Nanobody variants against a DUF2283 domain-containing protein

A glutamate set midway along an acidic strand marked the site studied here, on a DUF2283 domain-containing protein from Thermoproteota. Hydrophobic side chains from that strand and others formed a patch beside it. No binding was measured for this work: every structure, contact and outcome was a prediction.

Target sequence: MSVKEYRVRDLDKVWFEYDKQNDILYINFGDSTEEADEEFLSENGDVAFRIKEGRIISIMIIGLSTKAGFTVL

Starting nanobody: EVQLVESGGGVVQPGGSLRLSCAASGFTFSKKALYWYRQAAGIERELIAAIFGDGKGYYVDSVKGRFTISRDNSENTMYLQMNSLRAEDTGLYYCARDYPWGRSSARRRSDLVSWGQGTLVTVSS

Structure prediction before any mutation:
Amino acid sequence: MSVKEYRVRDLDKVWFEYDKQNDILYINFGDSTEEADEEFLSENGDVAFRIKEGRIISIMIIGLSTKAGFTVL
Amino acid sequence: EVQLVESGGGVVQPGGSLRLSCAASGFTFSKKALYWYRQAAGIERELIAAIFGDGKGYYVDSVKGRFTISRDNSENTMYLQMNSLRAEDTGLYYCARDYPWGRSSARRRSDLVSWGQGTLVTVSS
Repeated sequence: MSVKEYRVRDLDKVWFEYDKQNDILYINFGDSTEEADEEFLSENGDVAFRIKEGRIISIMIIGLSTKAGFTVL
Repeated sequence: EVQLVESGGGVVQPGGSLRLSCAASGFTFSKKALYWYRQAAGIERELIAAIFGDGKGYYVDSVKGRFTISRDNSENTMYLQMNSLRAEDTGLYYCARDYPWGRSSARRRSDLVSWGQGTLVTVSS
């Protein structure tokens, strides 16, 4: 396959963790302890991905409150 | 066996500089991210910087512009150049690879995954 494509498995097992101090939302699919073989930061530097065998296993969203327009209590 | 060993910590005055090293063995750097964490007294270990597989760096706001993460694959070593150090930068600094994201995941695994001893950075006048 010459077209780069990332897959998602276990969408019904997604779980979240919010780092209030750094305003980072971590999104994890299934077992987040898998060893990634690729890890990338988006061009804007605000989203990162952990990839295992073409599958997204974690996402980091930096600056969540600013992006969504809410205040963190 | 994967091993990460931190070094380069010390005592410096505010405004000073230090360069930390993380010597690595037992894994391939290609396409993977490497991370620096720090732990101040009474505070949970926190992510401060990462270098991703494409060479891009991420920094938390409190260190952005002052710290530079880099790595040298021929030496199997990651570095953290710390400039303009402040008292709040005092703490024990750790490096990590392929670490599950999120503090809860990291903490749940800390008893099963060996952290190194870390390298102590003290910023005091």

Residues were numbered sequentially along each chain, with no antibody scheme, which made that glutamate E39. At the start it was hydrogen bonded to the binder's backbone at K31 and A33 in CDR1 and G53 in CDR2. The binder's F52, Y58 and W101 covered the hydrophobic patch, while its K31, K32 and R97 paired with target glutamates. Each step was made on the running best, initially this design, and compared with it.

Step 1 combined K32->Y + S105->H, in CDR1 and CDR3, and predicted affinity decreased sharply. Binder K32 had formed a salt bridge with target E35, while S105 had only grazed the target's W15, E17 and S32. The variant could not be placed reliably, so there were no new contacts to read. Losing the charge pair or adding bulky rings could have been responsible, and neither mutation was isolated. Both were dropped.

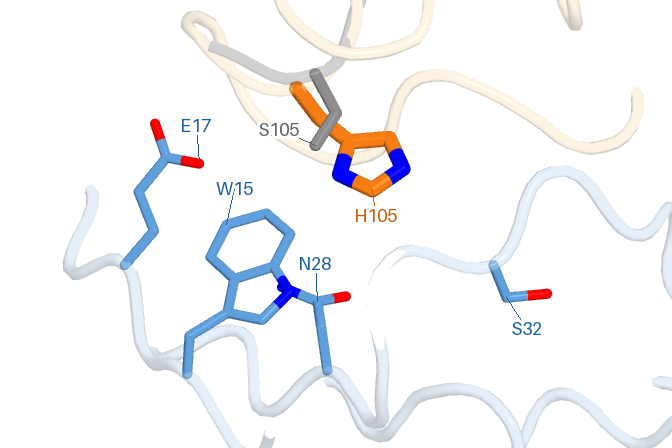
S105->H with target W15, E17, N28 and S32, showing the old side chain in gray, the new one in orange and target residues in blue. Only one of the repeated predictions is pictured each time, with dashes for its possible hydrogen bonds; the discussion ignores those that don't recur across predictions.

Step 2, D54->Y + G102->E, left predicted affinity about the same and was not kept. In CDR2, D54 had brushed target F40 and L41, whereas the tyrosine packed against target E38 and F40 and hydrogen bonded to E38. The new CDR3 glutamate found no lasting partner. The pose shifted, bringing binder K56 onto target E43 but taking binder Y58 off target I24, so gains and losses may have cancelled.

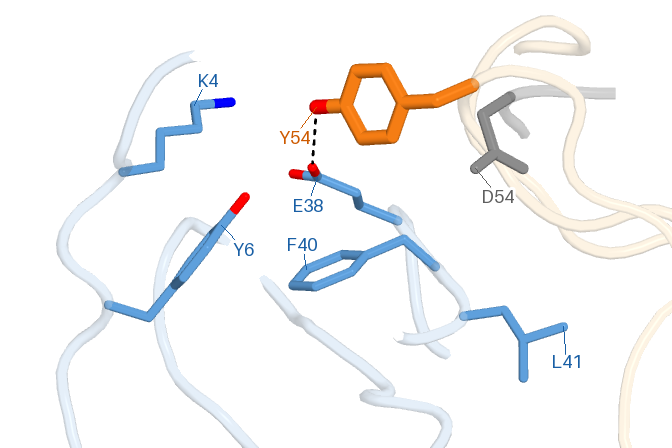
D54->Y with target K4, Y6, E38, F40 and L41.

In step 3, G57->T made no appreciable difference to predicted affinity. Glycine and threonine alike only skimmed target L41, suggesting that this CDR2 position had room for a small branched side chain but little for it to hold. The glycine stayed.

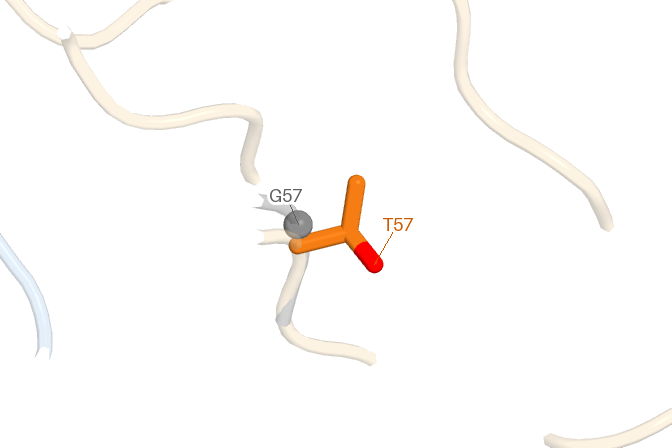
G57->T, with no target residue near enough to draw.

Step 4 tried R109->P in CDR3, and predicted affinity held level. The arginine had rested against target T33 and hydrogen bonded to its backbone. Proline, which cannot donate such a bond, made no persistent contact, while binder K32 picked up target D37. The arginine's hold on that target loop appeared dispensable, though the mutation was not carried forward.

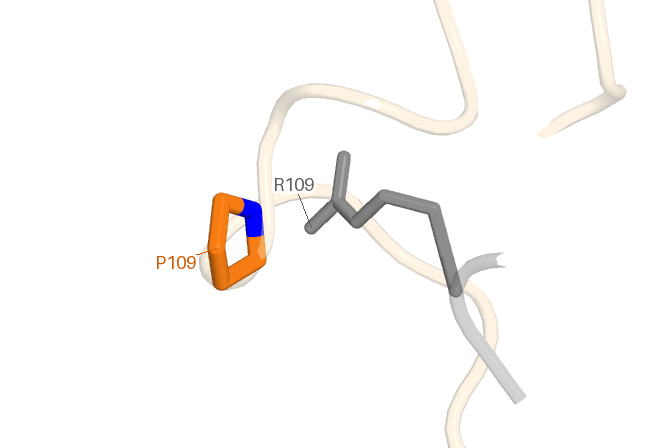
R109->P, with the old binder overlaid on the new pose and no target residue in drawing range.

With Y58->F in step 5, predicted affinity was essentially unchanged. The CDR2 tyrosine had lain against target I24 and I62, and phenylalanine kept those contacts and added M60, so the hydroxyl seemed unnecessary on this nonpolar surface. Elsewhere, binder K32 switched its salt bridge from target E35 to E39, and binder K31 and Y35 lost their hydrogen bonds to E39. The running best kept its tyrosine.

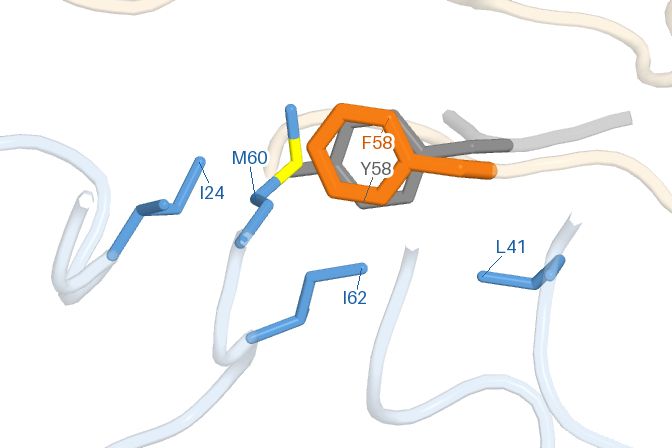
Y58->F among target I24, L41, M60 and I62.

Step 6 was R109->L, which neither increased nor decreased predicted affinity noticeably. Like proline, leucine gave up the packing and backbone hydrogen bond at target T33, this time with no gain elsewhere. That strengthened the inference that binder position 109 contributed little, and it remained arginine.

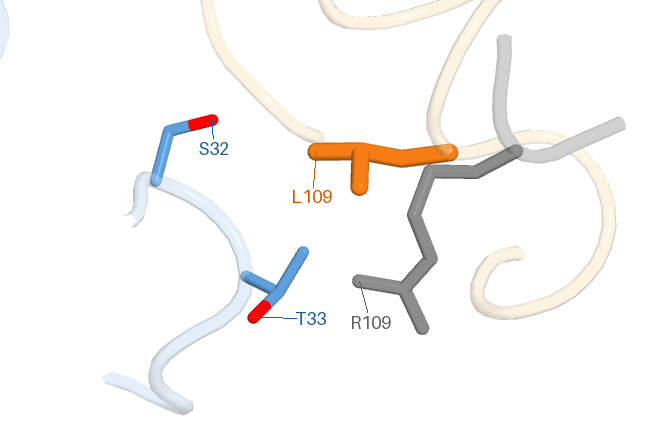
R109->L near target S32 and T33.

After K31->R in step 7, predicted affinity stayed about where it was. Arginine reproduced the CDR1 lysine's packing and salt bridge with target E38, along with its main-chain hydrogen bond to target E39. It also came near the like charge of target K4. Either positive side chain apparently served here, and lysine was retained.

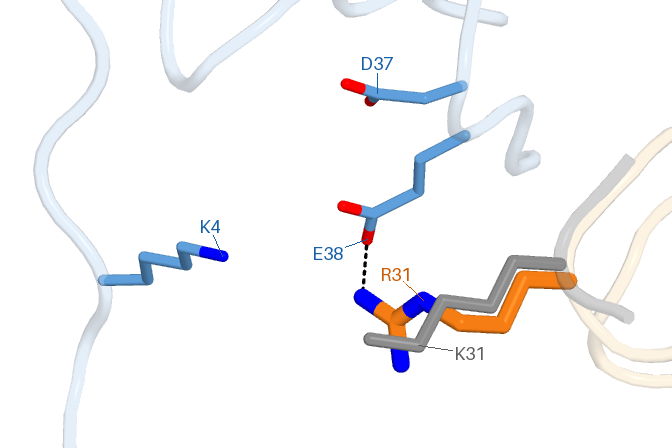
K31->R with target K4, D37 and E38.

Step 8 introduced W101->M in CDR3, with little change in predicted affinity. The tryptophan had spread across target Y26, A48, F49, R50, S58, I59 and M60, but methionine reached only target E17. The binder settled into a different pose, in which its Y99 lay against target Y26 and R50. That substitute ring may explain why losing so much packing cost so little. The variant was set aside.

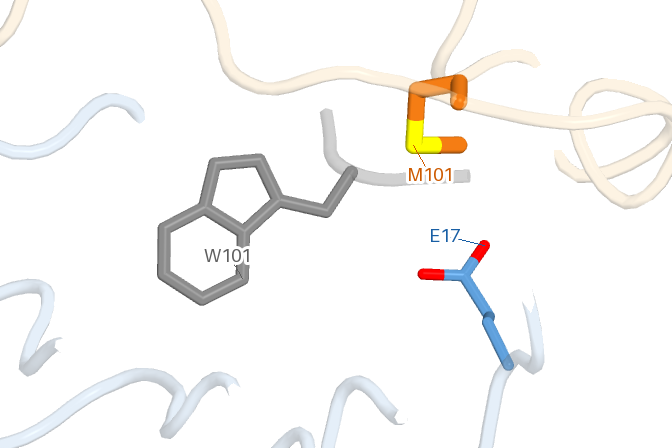
W101->M beside target E17, with the old binder overlaid on the new pose.

Step 9, G102->R, also gave a similar predicted affinity. The CDR3 glycine had lightly touched target E17 and Y26, and arginine found no stable partner despite the acidic surface. The pose moved, and the binder's framework backbone at E44, R45 and L47 hydrogen bonded to the target's Q21 and N22 loop, while binder Y58 left target I24. This looked like an even trade, and the starting design remained the running best.

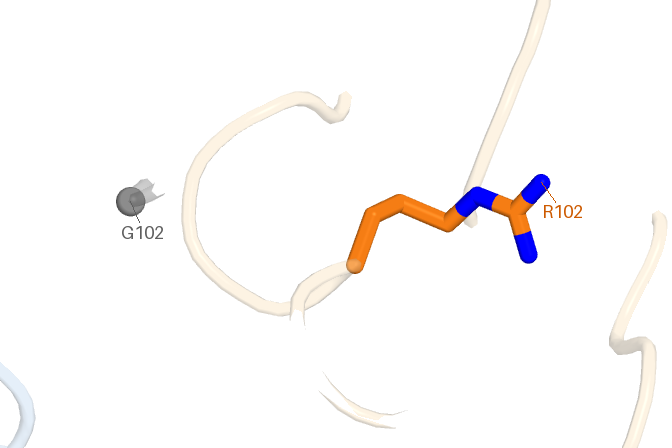
G102->R, with the old binder superposed on the new pose and no target residue close enough to show.

Step 10 made P100->G in CDR3, and predicted affinity increased. Both residues had only marginal contact near target S32 and R50, but their neighbours changed. Binder R97 gained a salt bridge with target E39, and binder Y99 packed against target E35 and hydrogen bonded through its backbone to target R50. Binder D98 also no longer sat near the like charge of E35. Removing proline's constraint plausibly let the loop fit better, outweighing the contacts lost by binder Y35 and V60. This became the running best.

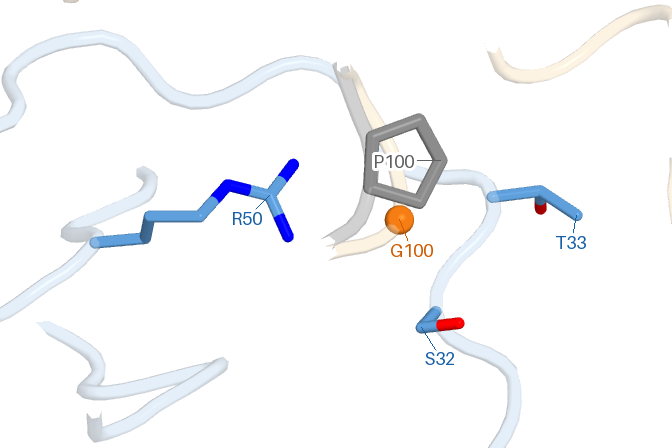
P100->G with target S32, T33 and R50.

For step 11, Y58->R + R108->Y, predicted affinity decreased. In CDR2, the new arginine kept target I62, reached L41 and hydrogen bonded to the backbone of G45, but lost the ring's contact with I24. Binder position 108, in CDR3, had no consistent contact before or after. A charged group replacing a ring on a hydrophobic surface was the likelier cause, though the pair did not separate the effects. Neither mutation was kept.

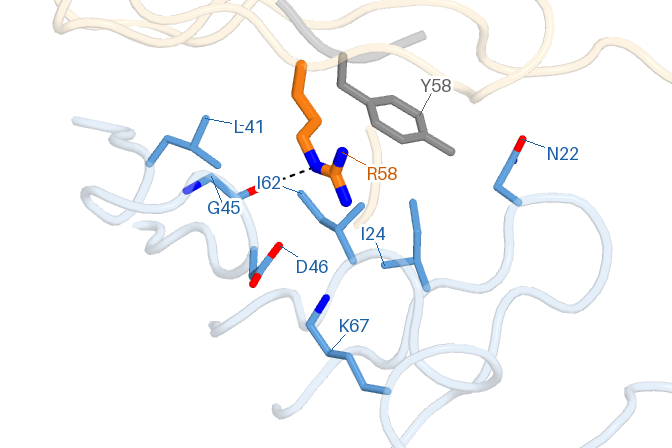
Y58->R with target residues including I24, L41, G45 and I62.

In step 12, A33->Y brought a large decrease in predicted affinity. The CDR1 alanine had sat against target E39 and hydrogen bonded to it through the binder's backbone. With tyrosine, no trustworthy arrangement of the complex emerged. The ring was probably too large for a place where the chains approached so closely, and alanine stayed.

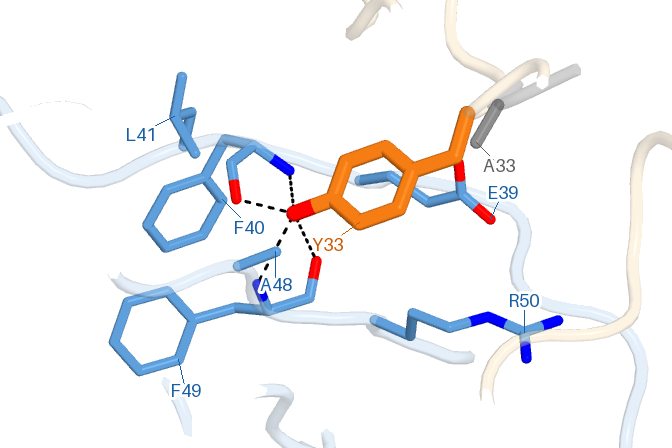
A33->Y with target E39, F40, L41, A48, F49 and R50.

Step 13 tested R103->Y, and predicted affinity was much as before. In the running best this CDR3 arginine only brushed target W15 and E17, and tyrosine did not engage the target steadily. Little seemed to have been lost or gained, and the mutation was dropped.

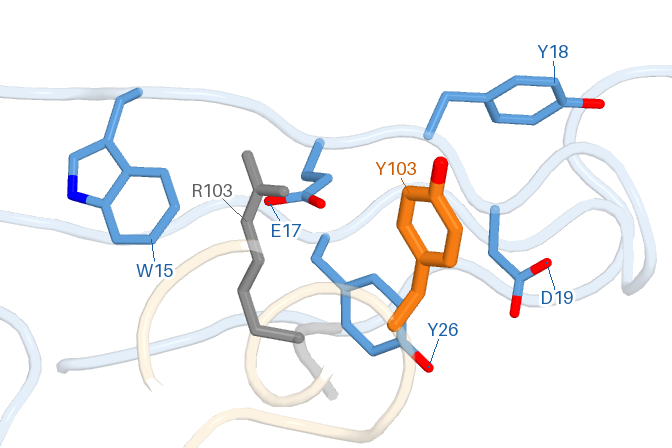
R103->Y with target W15, E17, Y18, D19 and Y26.

D54->N, step 14, increased predicted affinity. The aspartate had made only glancing contact with target E39, F40 and L41, whereas asparagine packed against F40 and hydrogen bonded to the backbone of L41. Nearby, binder K56 settled onto target S42 and E43. Exchanging a negative charge for a similarly sized hydrogen bond donor probably helped CDR2 approach the acidic strand. The earlier tyrosine had also removed the charge, but it lacked this backbone bond and came with a second mutation. N54 joined G100 in the running best.

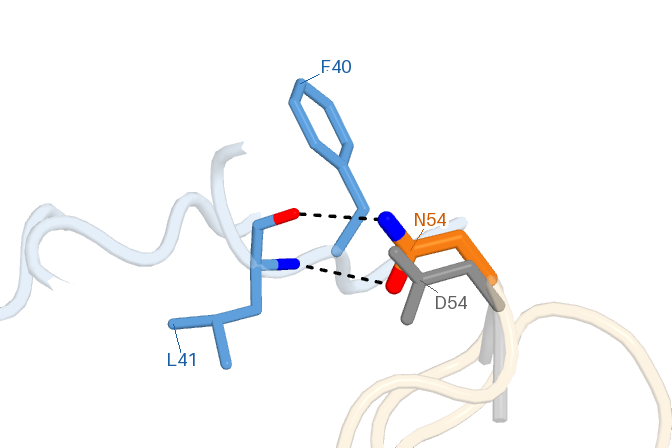
D54->N beside target F40 and L41.

Step 15, D111->G, had no clear effect on predicted affinity. Neither residue at this CDR3 position held a contact with the target, although the adjacent binder L112 came to rest on target T33. Removing a negative charge away from the contact surface seemed to offer little, and the aspartate was retained.

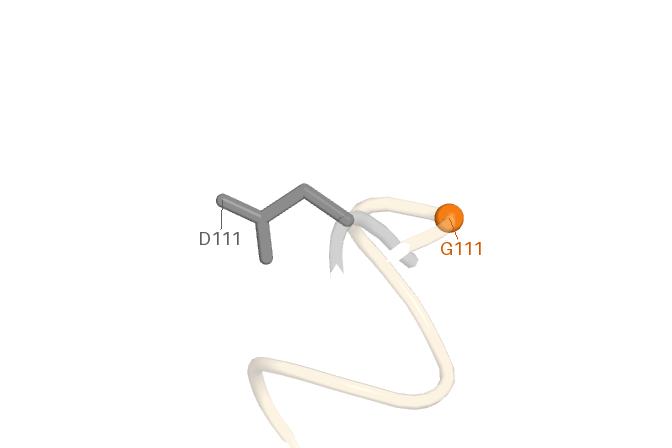
D111->G, with no target residue within drawing distance.

When step 16 made R97->L, predicted affinity decreased. At the base of CDR3, the arginine had formed salt bridges with target E35 and E39, and leucine replaced them with nothing lasting. Binder K32 gained a bridge to E39, but binder F52 and Y58 came away from target M60 and I24, respectively. A positive charge between the glutamates therefore appeared useful, both directly and in seating the rest of the interface. R97 stayed.

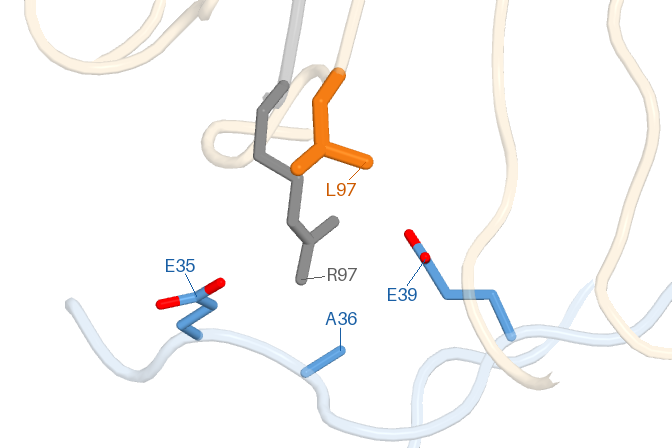
R97->L with target E35, A36 and E39.

Step 17 paired D98->R + R103->G in CDR3, and the result was an increase in predicted affinity. Binder D98 had only skimmed target E39, and arginine was similarly peripheral to target Y26 and E39. Binder R103, by now lying against target W15 and hydrogen bonded to target S32, lost those contacts as glycine. The contacts did not explain the gain. Charge reversal near E39 or a more flexible loop might have helped, but neither mutation was tested alone. Both entered the running best.

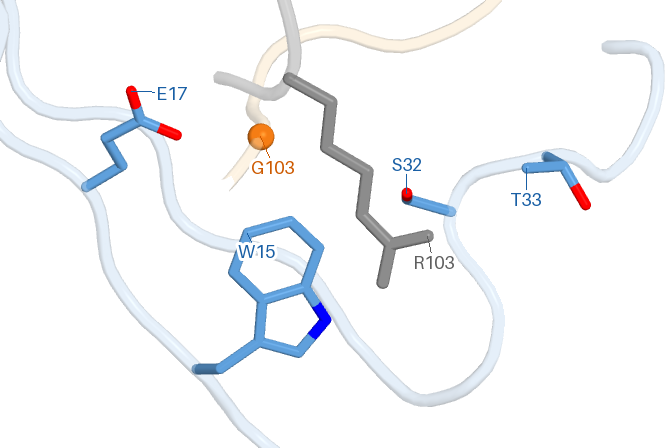
R103->G with target W15, E17, S32 and T33.

With W101->Y in step 18, predicted affinity decreased. Tryptophan had covered target Y26, E39, A48 to R50 and S58 to M60, while tyrosine lay against target W15 and N28 instead. The smaller, more polar ring apparently could not hold the same patch. Methionine had left it too without a penalty, but in an earlier design and with binder Y99 moving in. No such compensation appeared here, and tryptophan was kept.

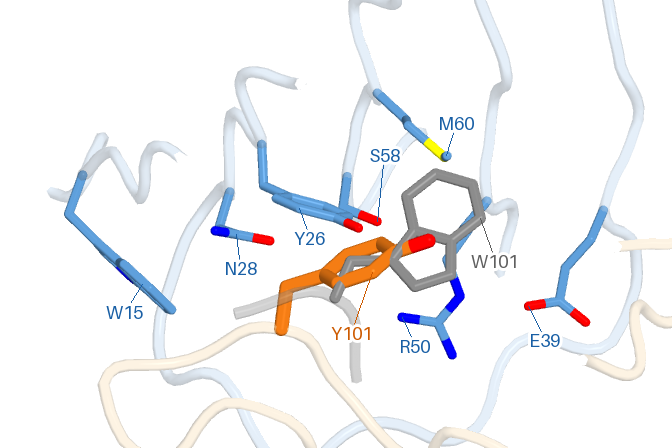
W101->Y among target W15, Y26, N28, E39, R50, S58 and M60.

Step 19 was K56->I in CDR2, and predicted affinity remained comparable. Lysine had run along target L41, S42 and E43 and formed a salt bridge with E43. Isoleucine still packed against L41 and E43, suggesting that the bridge added little beyond what nonpolar contact could supply. The mutation was not adopted.

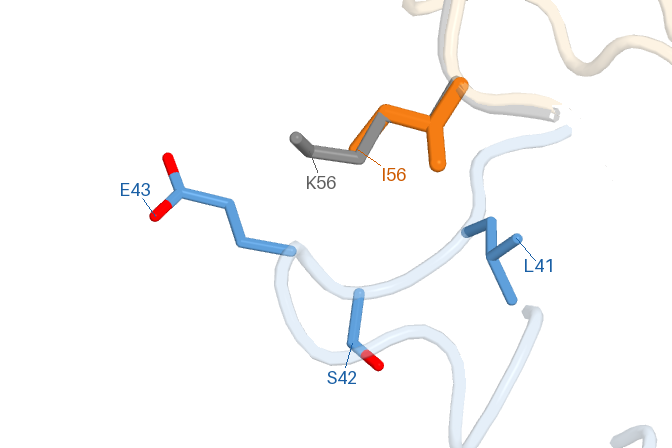
K56->I with target L41, S42 and E43.

The best design overall was that of step 17, carrying D54->N + D98->R + P100->G + R103->G. Its predicted affinity was far higher than that of the start, and its interface was modelled with moderate confidence.

Final nanobody: EVQLVESGGGVVQPGGSLRLSCAASGFTFSKKALYWYRQAAGIERELIAAIFGNGKGYYVDSVKGRFTISRDNSENTMYLQMNSLRAEDTGLYYCARRYGWGGSSARRRSDLVSWGQGTLVTVSS

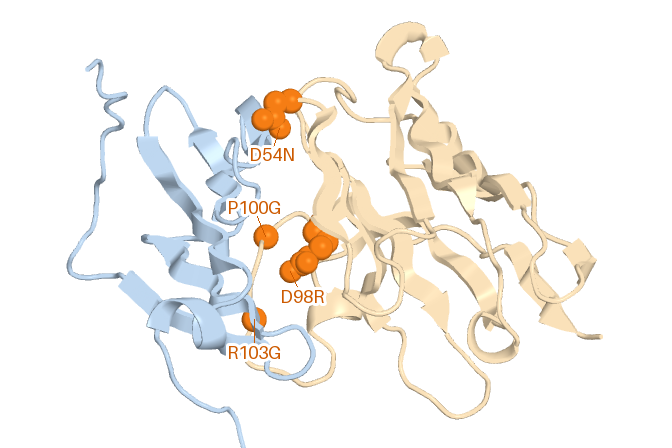
The whole final complex, with the target in pale blue, the binder in pale orange and side chains that differ from the start as orange spheres.

Taken together, the predictions favored a binder that brought its backbone close to target E39 at positions 31, 33 and 53, with a small residue at 33. Around that contact they favored positive or neutral side chains: binder R97 between target E35 and E39, lysine or arginine at 31 beside target E38, and asparagine at 54 against the backbone of target L41. Binder K32, paired with target E35, probably belonged in this group, although it was never changed alone.

On the hydrophobic patch the models favored aromatic binder residues, with tryptophan at 101 and either tyrosine or phenylalanine at 58. Binder F52 packed broadly there too but was not varied. In CDR3 they preferred glycine to proline at 100, and R98 with G103 as a pair, while positions 56, 57, 102, 109 and 111 tolerated the replacements tried. They argued against a bulky ring at 33, loss of the positive charge at 97 and tyrosine at 101. Less certainly, since each came with another mutation, they also disfavored tyrosine at 32 and arginine at 58.